# A nanobody against a sponge death domain

A tyrosine, with its broad ring and polar tip, stood among the helices of our target, a death domain-containing protein from the sponge Amphimedon queenslandica. Around it lay a mix of greasy and acidic side chains.

Here is the target: MATNPEELKRAFDRELNITDFRLVWEKAGVLAGRWDSIGILLGISYKKLYEIESETKTARGCLQKVFDCWLSRNYDYKSHGVPTLRMLCNSIKSNSGGADLALAIEIAKEYAINLTSSGKATTSPVDTSSK

And here is the starting nanobody: EVQLVESGGGLVQPGGSLRLSCAASGFPINLFAIAWFRQAPGKEREGVSGIDGKDGTTYYADSVKGRFTISSDNAKNTVYLQMNSLRPEDTAVYYCARGWPGLKSWDDPKQYRYWGKGTLVTVSS

Computed backbone of the complex, before any changes:
Amino acid sequence: MATNPEELKRAFDRELNITDFRLVWEKAGVLAGRWDSIGILLGISYKKLYEIESETKTARGCLQKVFDCWLSRNYDYKSHGVPTLRMLCNSIKSNSGGADLALAIEIAKEYAINLTSSGKATTSPVDTSSK
Amino acid sequence: EVQLVESGGGLVQPGGSLRLSCAASGFPINLFAIAWFRQAPGKEREGVSGIDGKDGTTYYADSVKGRFTISSDNAKNTVYLQMNSLRPEDTAVYYCARGWPGLKSWDDPKQYRYWGKGTLVTVSS
């Protein structure tokens, strides 16, 4: 659904819930091997992450449970923020490794957001013919 | 994938020093608990030192306090163990391990899911 840039930018900050699981998975499921650091960065408690690891035998399953906890607000969202694509991208880019940053930038660009390596995202129309 | 690669082991005389390195990949070291364990021949693996990513707290076994120092370099994603005043009883294979931060039992090997292959330290007169 192609829409104008301002609608895309608003979607980047839309509060997400469990019905958005497929959207989140399509964007970030490739990061399954980093589910543990992503879980920490999204603010899922260490106790819950330990439980997920103990009951789940695949990295893919673990990341799915991390996203389930996140989208259900089963974490300290008052401290870490409510679920949004902006929050997801900021958490991904805080993870070590250039591939994670590149993915966060790509996701943000789909919503007309220029997500910089300094962690700042802009809502301005893109004057970012790729640098 | 999570990897931990130890280096810096070798042969050293009593009273000498070594610095071990644990190069981590696949995760940022400052998000997790990282600990050094050692295992001498015929003995069970024991905790040596740890650093907890939750708050940066460091831990030491009583037998190494004052002689060993754990530190980290987030830019190199590497944890170090500086071992000074080495003794023959420090002879062991030293392992780097990763666990969830905020562990109560930093020295319990069962709390750590990921392990390196180890580096041999021999302290011999």

The structures and effects I describe all came from a prediction model, and real binding may differ. Numbering runs sequentially along each chain rather than by an antibody scheme.

At the start, the nanobody's CDR1 loop rested on the target's Ser37, Ile40 and Leu41, while CDR3 reached Asp36, Tyr50 and Glu53. Both CDR2 and CDR3 touched that target tyrosine, Tyr46. Each trial made replacements in the nanobody and was compared with the parent, the best design up to then.

## Phenylalanine 32 to leucine

Once phenylalanine 32 to leucine was in CDR1, predicted affinity was far lower. The ring had packed against the target's Asp36, Ser37 and Ile40, and with leucine the model could not place the nanobody reliably. Presumably the smaller side chain covered that surface poorly.

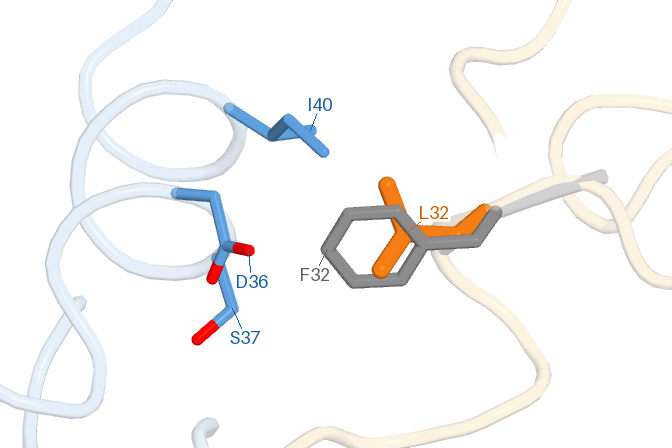
Phenylalanine 32 to leucine beside the target's Asp36, Ser37 and Ile40, with the old side chain gray, the new one orange and target residues blue. Here and below, any dashes link polar atoms that lie close in one sampled model; some don't hold up in repeat predictions, and the text doesn't count them.

## Phenylalanine 27 to leucine

For the phenylalanine 27 to leucine variant, we'd have expected much weaker binding than the parent's. This CDR1 ring had only grazed the target's Arg34 and Ser96, yet no trustworthy complex emerged without it. Such light contact hardly explained the loss; perhaps the ring supported its own loop.

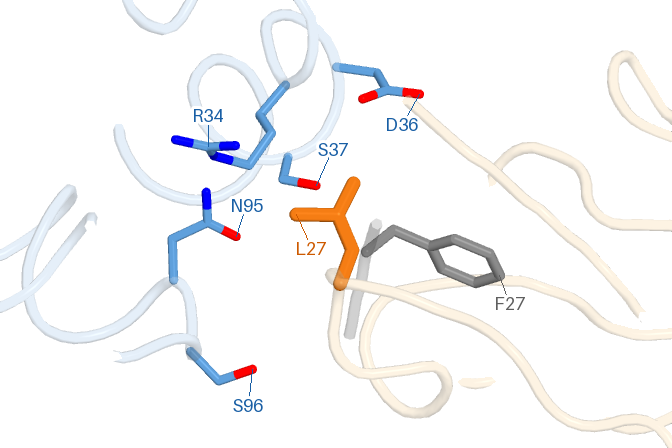
Phenylalanine 27 to leucine near the target's Arg34, Ser37 and Ser96.

## Leucine 31 to phenylalanine, phenylalanine 32 to tryptophan, arginine 113 to isoleucine

With leucine 31 to phenylalanine, phenylalanine 32 to tryptophan and arginine 113 to isoleucine, the modelled hold was far weaker. The two CDR1 residues had shared the target's Ser37 and Ile40, and Arg113 in CDR3 had formed a salt bridge with its Glu53. The variant had no dependable placement. Crowding, the missing charge or both could have been responsible.

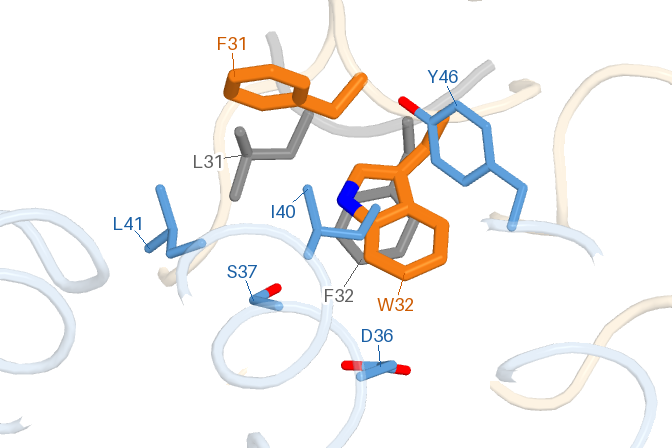
Leucine 31 to phenylalanine and phenylalanine 32 to tryptophan by the target's Ser37, Ile40 and Leu41.

## Leucine 31 to phenylalanine, lysine 54 to isoleucine, tyrosine 114 to lysine

Together, leucine 31 to phenylalanine, lysine 54 to isoleucine and tyrosine 114 to lysine disfavored predicted binding. Phe31 kept leucine's partners and added a backbone hydrogen bond to the target's Tyr46, against which Ile54 in CDR2 packed as lysine had. Lys114 lost tyrosine's faint touch on the target's Asp36 and Glu53. The nanobody shifted, its Trp100 trading the target's Ile40 for Tyr46, and no single replacement could be blamed.

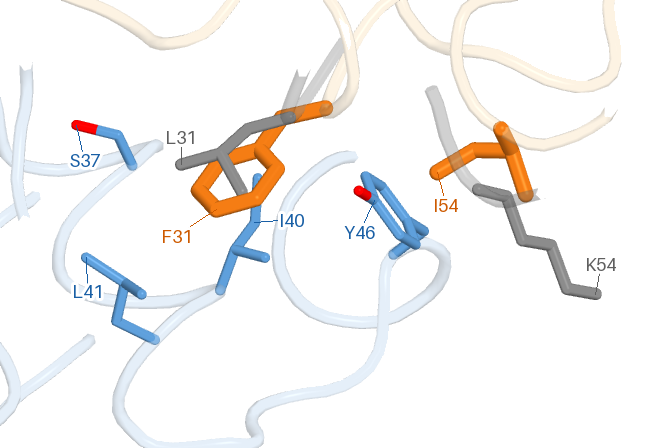
Leucine 31 to phenylalanine and lysine 54 to isoleucine near the target's Ile40, Leu41 and Tyr46.

## Tryptophan 100 to phenylalanine, proline 101 to leucine, tyrosine 112 to phenylalanine

Once CDR3 carried tryptophan 100 to phenylalanine, proline 101 to leucine and tyrosine 112 to phenylalanine, computed affinity fell. Phe100 packed where tryptophan had, against the target's Trp35, Asp36, Ile40, Leu49, Tyr50 and Glu53, but lacked a donor for the hydrogen bond to Glu53. Leu101 kept the target's Tyr46 and lost Ile40, while position 112 stayed out of contact. The missing bond was a plausible cause, though the whole nanobody had also moved.

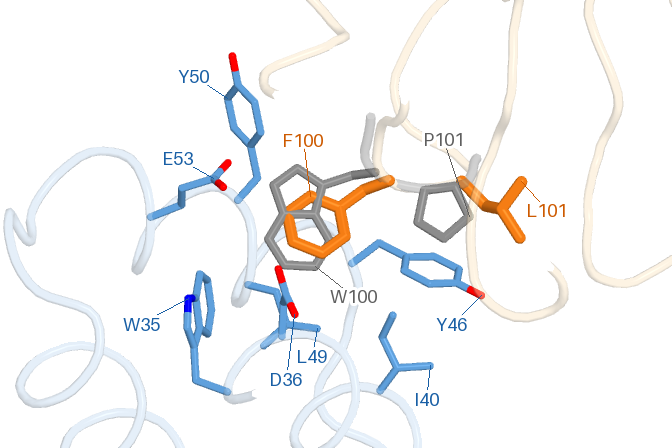
Tryptophan 100 to phenylalanine and proline 101 to leucine among the target's Ile40, Tyr46, Tyr50 and Glu53.

## Tryptophan 100 to arginine

For tryptophan 100 to arginine alone, expected binding was weaker than the parent's. Of tryptophan's partners on the target, arginine kept only Tyr50, and it made no salt bridge despite the nearby acids. I took this to mean that the partly greasy hollow suited a ring better than a flexible, charged chain.

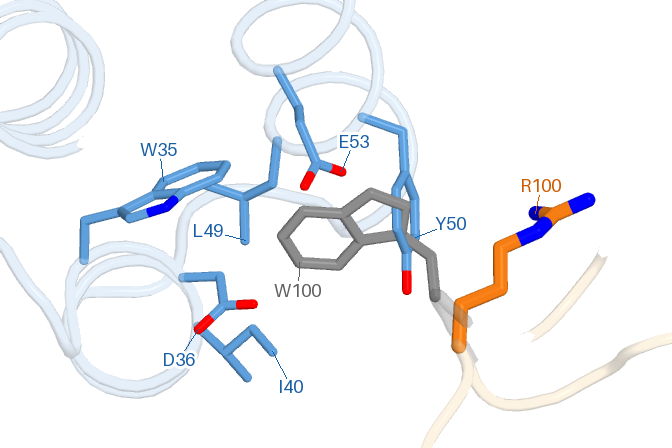
Tryptophan 100 to arginine among the target's Trp35, Asp36, Leu49, Tyr50 and Glu53.

## Proline 28 to threonine

In the proline 28 to threonine variant, the predicted hold was about the same. Proline in CDR1 had rested on the target's loop residue Asn95, whereas threonine merely brushed that loop and Ser37. The proline contact seemed dispensable, but with no gain, the starting design remained the parent.

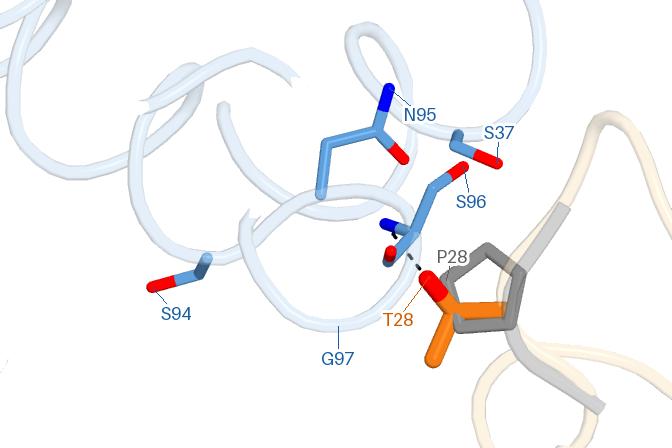
Proline 28 to threonine beside the target's Ser37, Ser94, Asn95 and Ser96.

## Proline 28 to glutamine

Proline 28 to glutamine, at the same spot, favored binding in the model. The nanobody shifted, and glutamine kept the packing on the target's Asn95 while hydrogen bonding to the backbone of Ser94. Its longer polar side chain probably reached what threonine could not. This design became the parent.

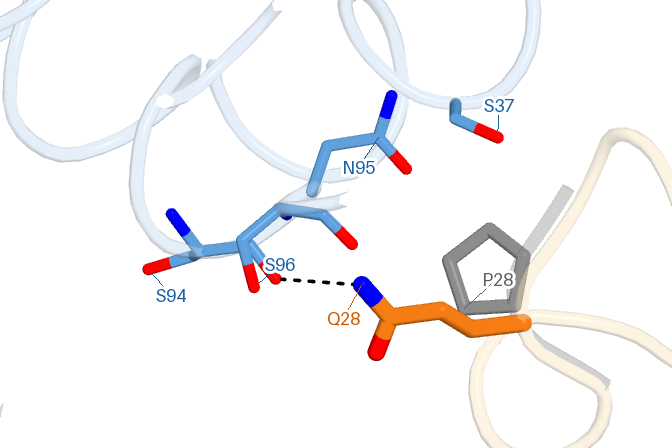
Proline 28 to glutamine beside the target's Ser94 and Asn95.

## Proline 101 to tyrosine

Once proline 101 to tyrosine was in CDR3, predicted affinity was lower. Proline had touched the target's Ile40 and Tyr46. The new ring met only Tyr46, and the nanobody's Lys54 lost its own contact there. The ring may have been too bulky for that spot.

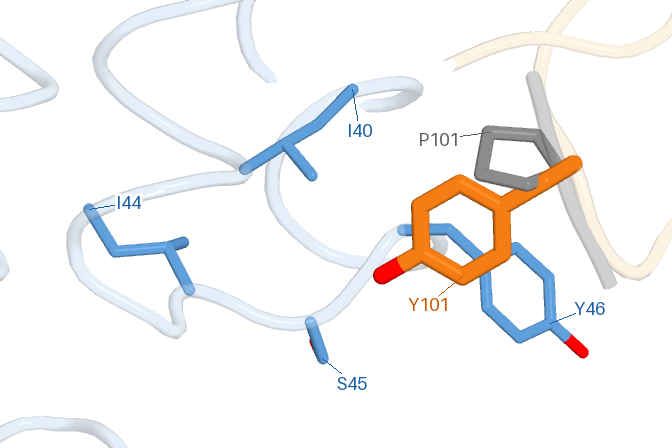
Proline 101 to tyrosine near the target's Ile40 and Tyr46.

## Leucine 103 to isoleucine

For the leucine 103 to isoleucine variant, expected binding was on par with the parent's. Neither side chain at this CDR3 position made lasting contact with the target, which fitted the neutral result. The parent kept its leucine.

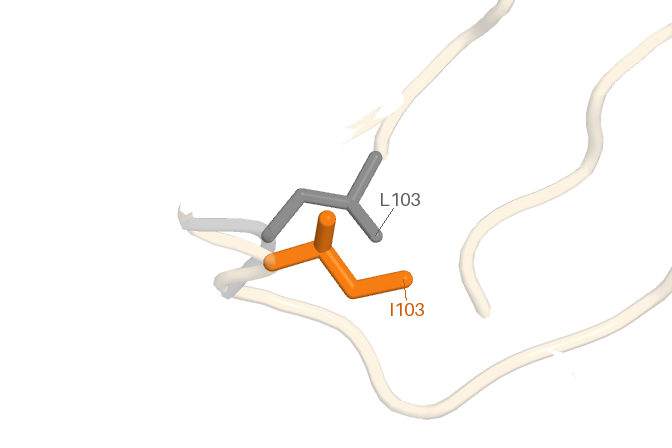
Leucine 103 to isoleucine, with the old binder laid onto the new pose and no target residue near enough to draw.

## Glutamine 28 to arginine, tryptophan 100 to tyrosine, proline 101 to isoleucine

With glutamine 28 to arginine, tryptophan 100 to tyrosine and proline 101 to isoleucine, the modelled hold was stronger. Tyr100 hydrogen bonded to the target's Asp36 as well as Glu53, and its packing moved from Trp35 and Ile40 toward Tyr46. Ile101 touched only the target's Tyr46, and Arg28 gave up the bond to Ser94.

As the nanobody resettled, its Leu103 reached the target's Tyr46 and Lys47, its Leu31 backbone bonded to Tyr46, and its Lys54 drew away. A ring with a donor for both acids was an appealing explanation, but no trial isolated it. All three replacements went forward.

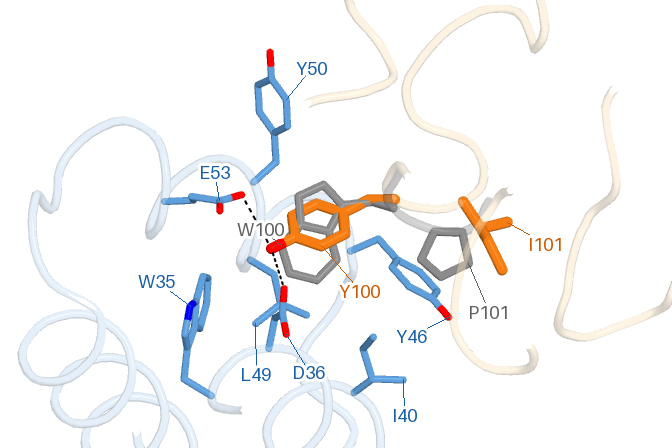
Tryptophan 100 to tyrosine and proline 101 to isoleucine among the target's Asp36, Tyr46, Tyr50 and Glu53.

## Phenylalanine 27 to leucine, arginine 98 to glutamate, tyrosine 114 to phenylalanine

Combining phenylalanine 27 to leucine, arginine 98 to glutamate and tyrosine 114 to phenylalanine strongly disfavored predicted binding. In CDR3, Glu98 lost arginine's salt bridge to the target's Asp36, and Phe114 lost tyrosine's hydrogen bond to its Glu53. The nanobody's Arg113 picked up Asp36, but its Tyr100 stopped bonding there. Charge repulsion was a likely contributor, although Leu27, here out of contact, had already been costly alone.

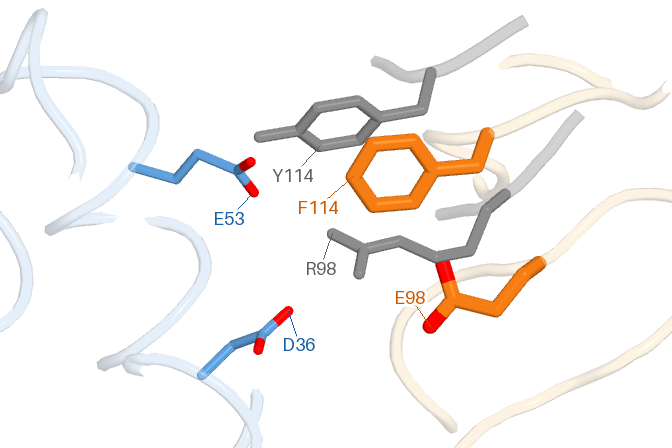
Arginine 98 to glutamate and tyrosine 114 to phenylalanine by the target's Asp36 and Glu53.

## Lysine 54 to phenylalanine

Once lysine 54 to phenylalanine was in CDR2, computed affinity was far lower. By now lysine only skimmed the target's Tyr46, and phenylalanine found no stable partner. The contacts did not account for so large a drop.

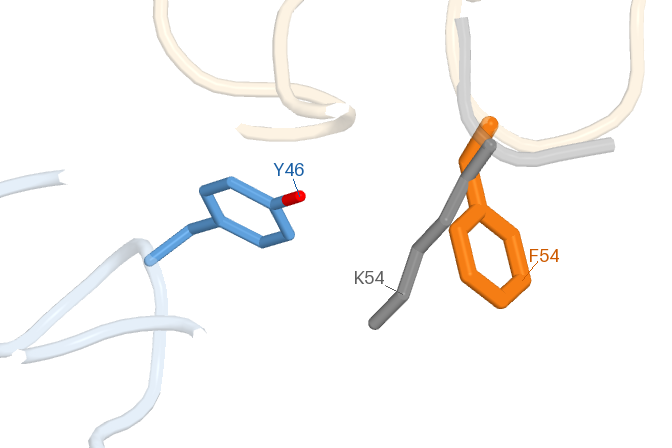
Lysine 54 to phenylalanine near the target's Tyr46.

## Leucine 103 to valine

For the leucine 103 to valine variant, we'd have expected stronger binding than the parent's. Leucine had come to lie against the target's Tyr46, Lys47 and Tyr50. Valine kept just the tyrosines, and the nanobody's Lys104 now packed on Tyr50 too. Perhaps the shorter side chain let CDR3 settle closer. Valine was carried forward.

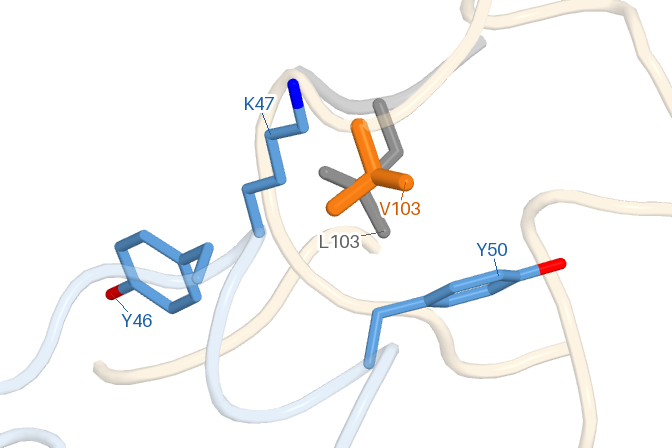
Leucine 103 to valine against the target's Tyr46, Lys47 and Tyr50.

## Isoleucine 101 to aspartate

In the isoleucine 101 to aspartate variant, the predicted hold was far weaker. Isoleucine had packed on the target's Tyr46, and with aspartate the model found no convincing arrangement. Burying a charge against that ring, near an already acidic patch, was probably expensive.

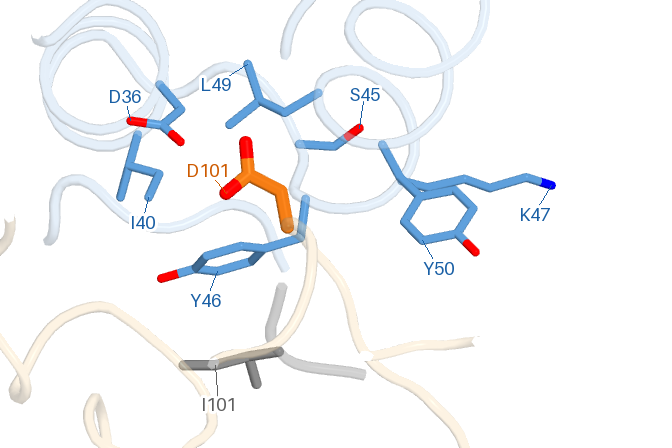
Isoleucine 101 to aspartate, laid onto the earlier design's pose, near the target's Asp36, Ile40 and Tyr46.

## The design and its target

The best design came from the leucine 103 to valine trial: EVQLVESGGGLVQPGGSLRLSCAASGFRINLFAIAWFRQAPGKEREGVSGIDGKDGTTYYADSVKGRFTISSDNAKNTVYLQMNSLRPEDTAVYYCARGYIGVKSWDDPKQYRYWGKGTLVTVSS

It differed from the start by Arg28, Tyr100, Ile101 and Val103. Its predicted binding was far better, and its interface was modelled with confidence.

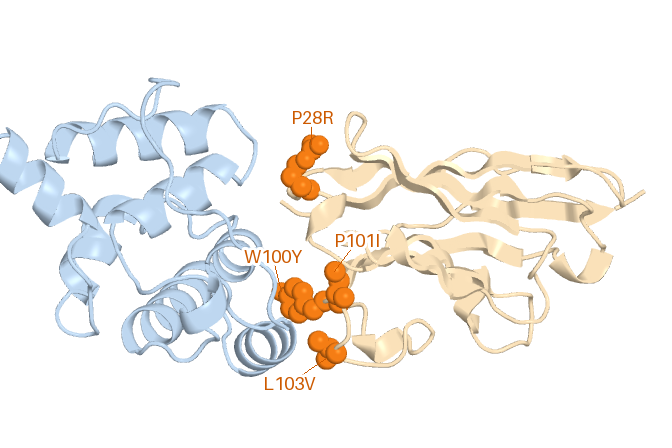
The final complex, with the target pale blue, the binder pale orange and side chains that differ from the start as orange spheres.

So what did this target want? For its acids, the predictions favored positive charges and hydrogen bond donors: the nanobody's Arg98 paired with Asp36, Arg113 and Tyr114 met Glu53, and Tyr100 bridged the two with its ring against Leu49 and Tyr50. For the target's Tyr46 and Tyr50, they favored compact, greasy neighbors, as the nanobody's Ile101 and Val103 were. Over the target's Ile40, they favored keeping the hydrophobic CDR1 pair, Leu31 and Phe32. Position 28 was more forgiving.

The predictions argued against shrinking the nanobody's Phe27 or Phe32, and against phenylalanine at 54, arginine at 100, or tyrosine or aspartate at 101. Designs that removed a positive charge or a donor facing the target's acids also fared worse, though the losses at 98, 113 and 114 were tested only alongside other replacements.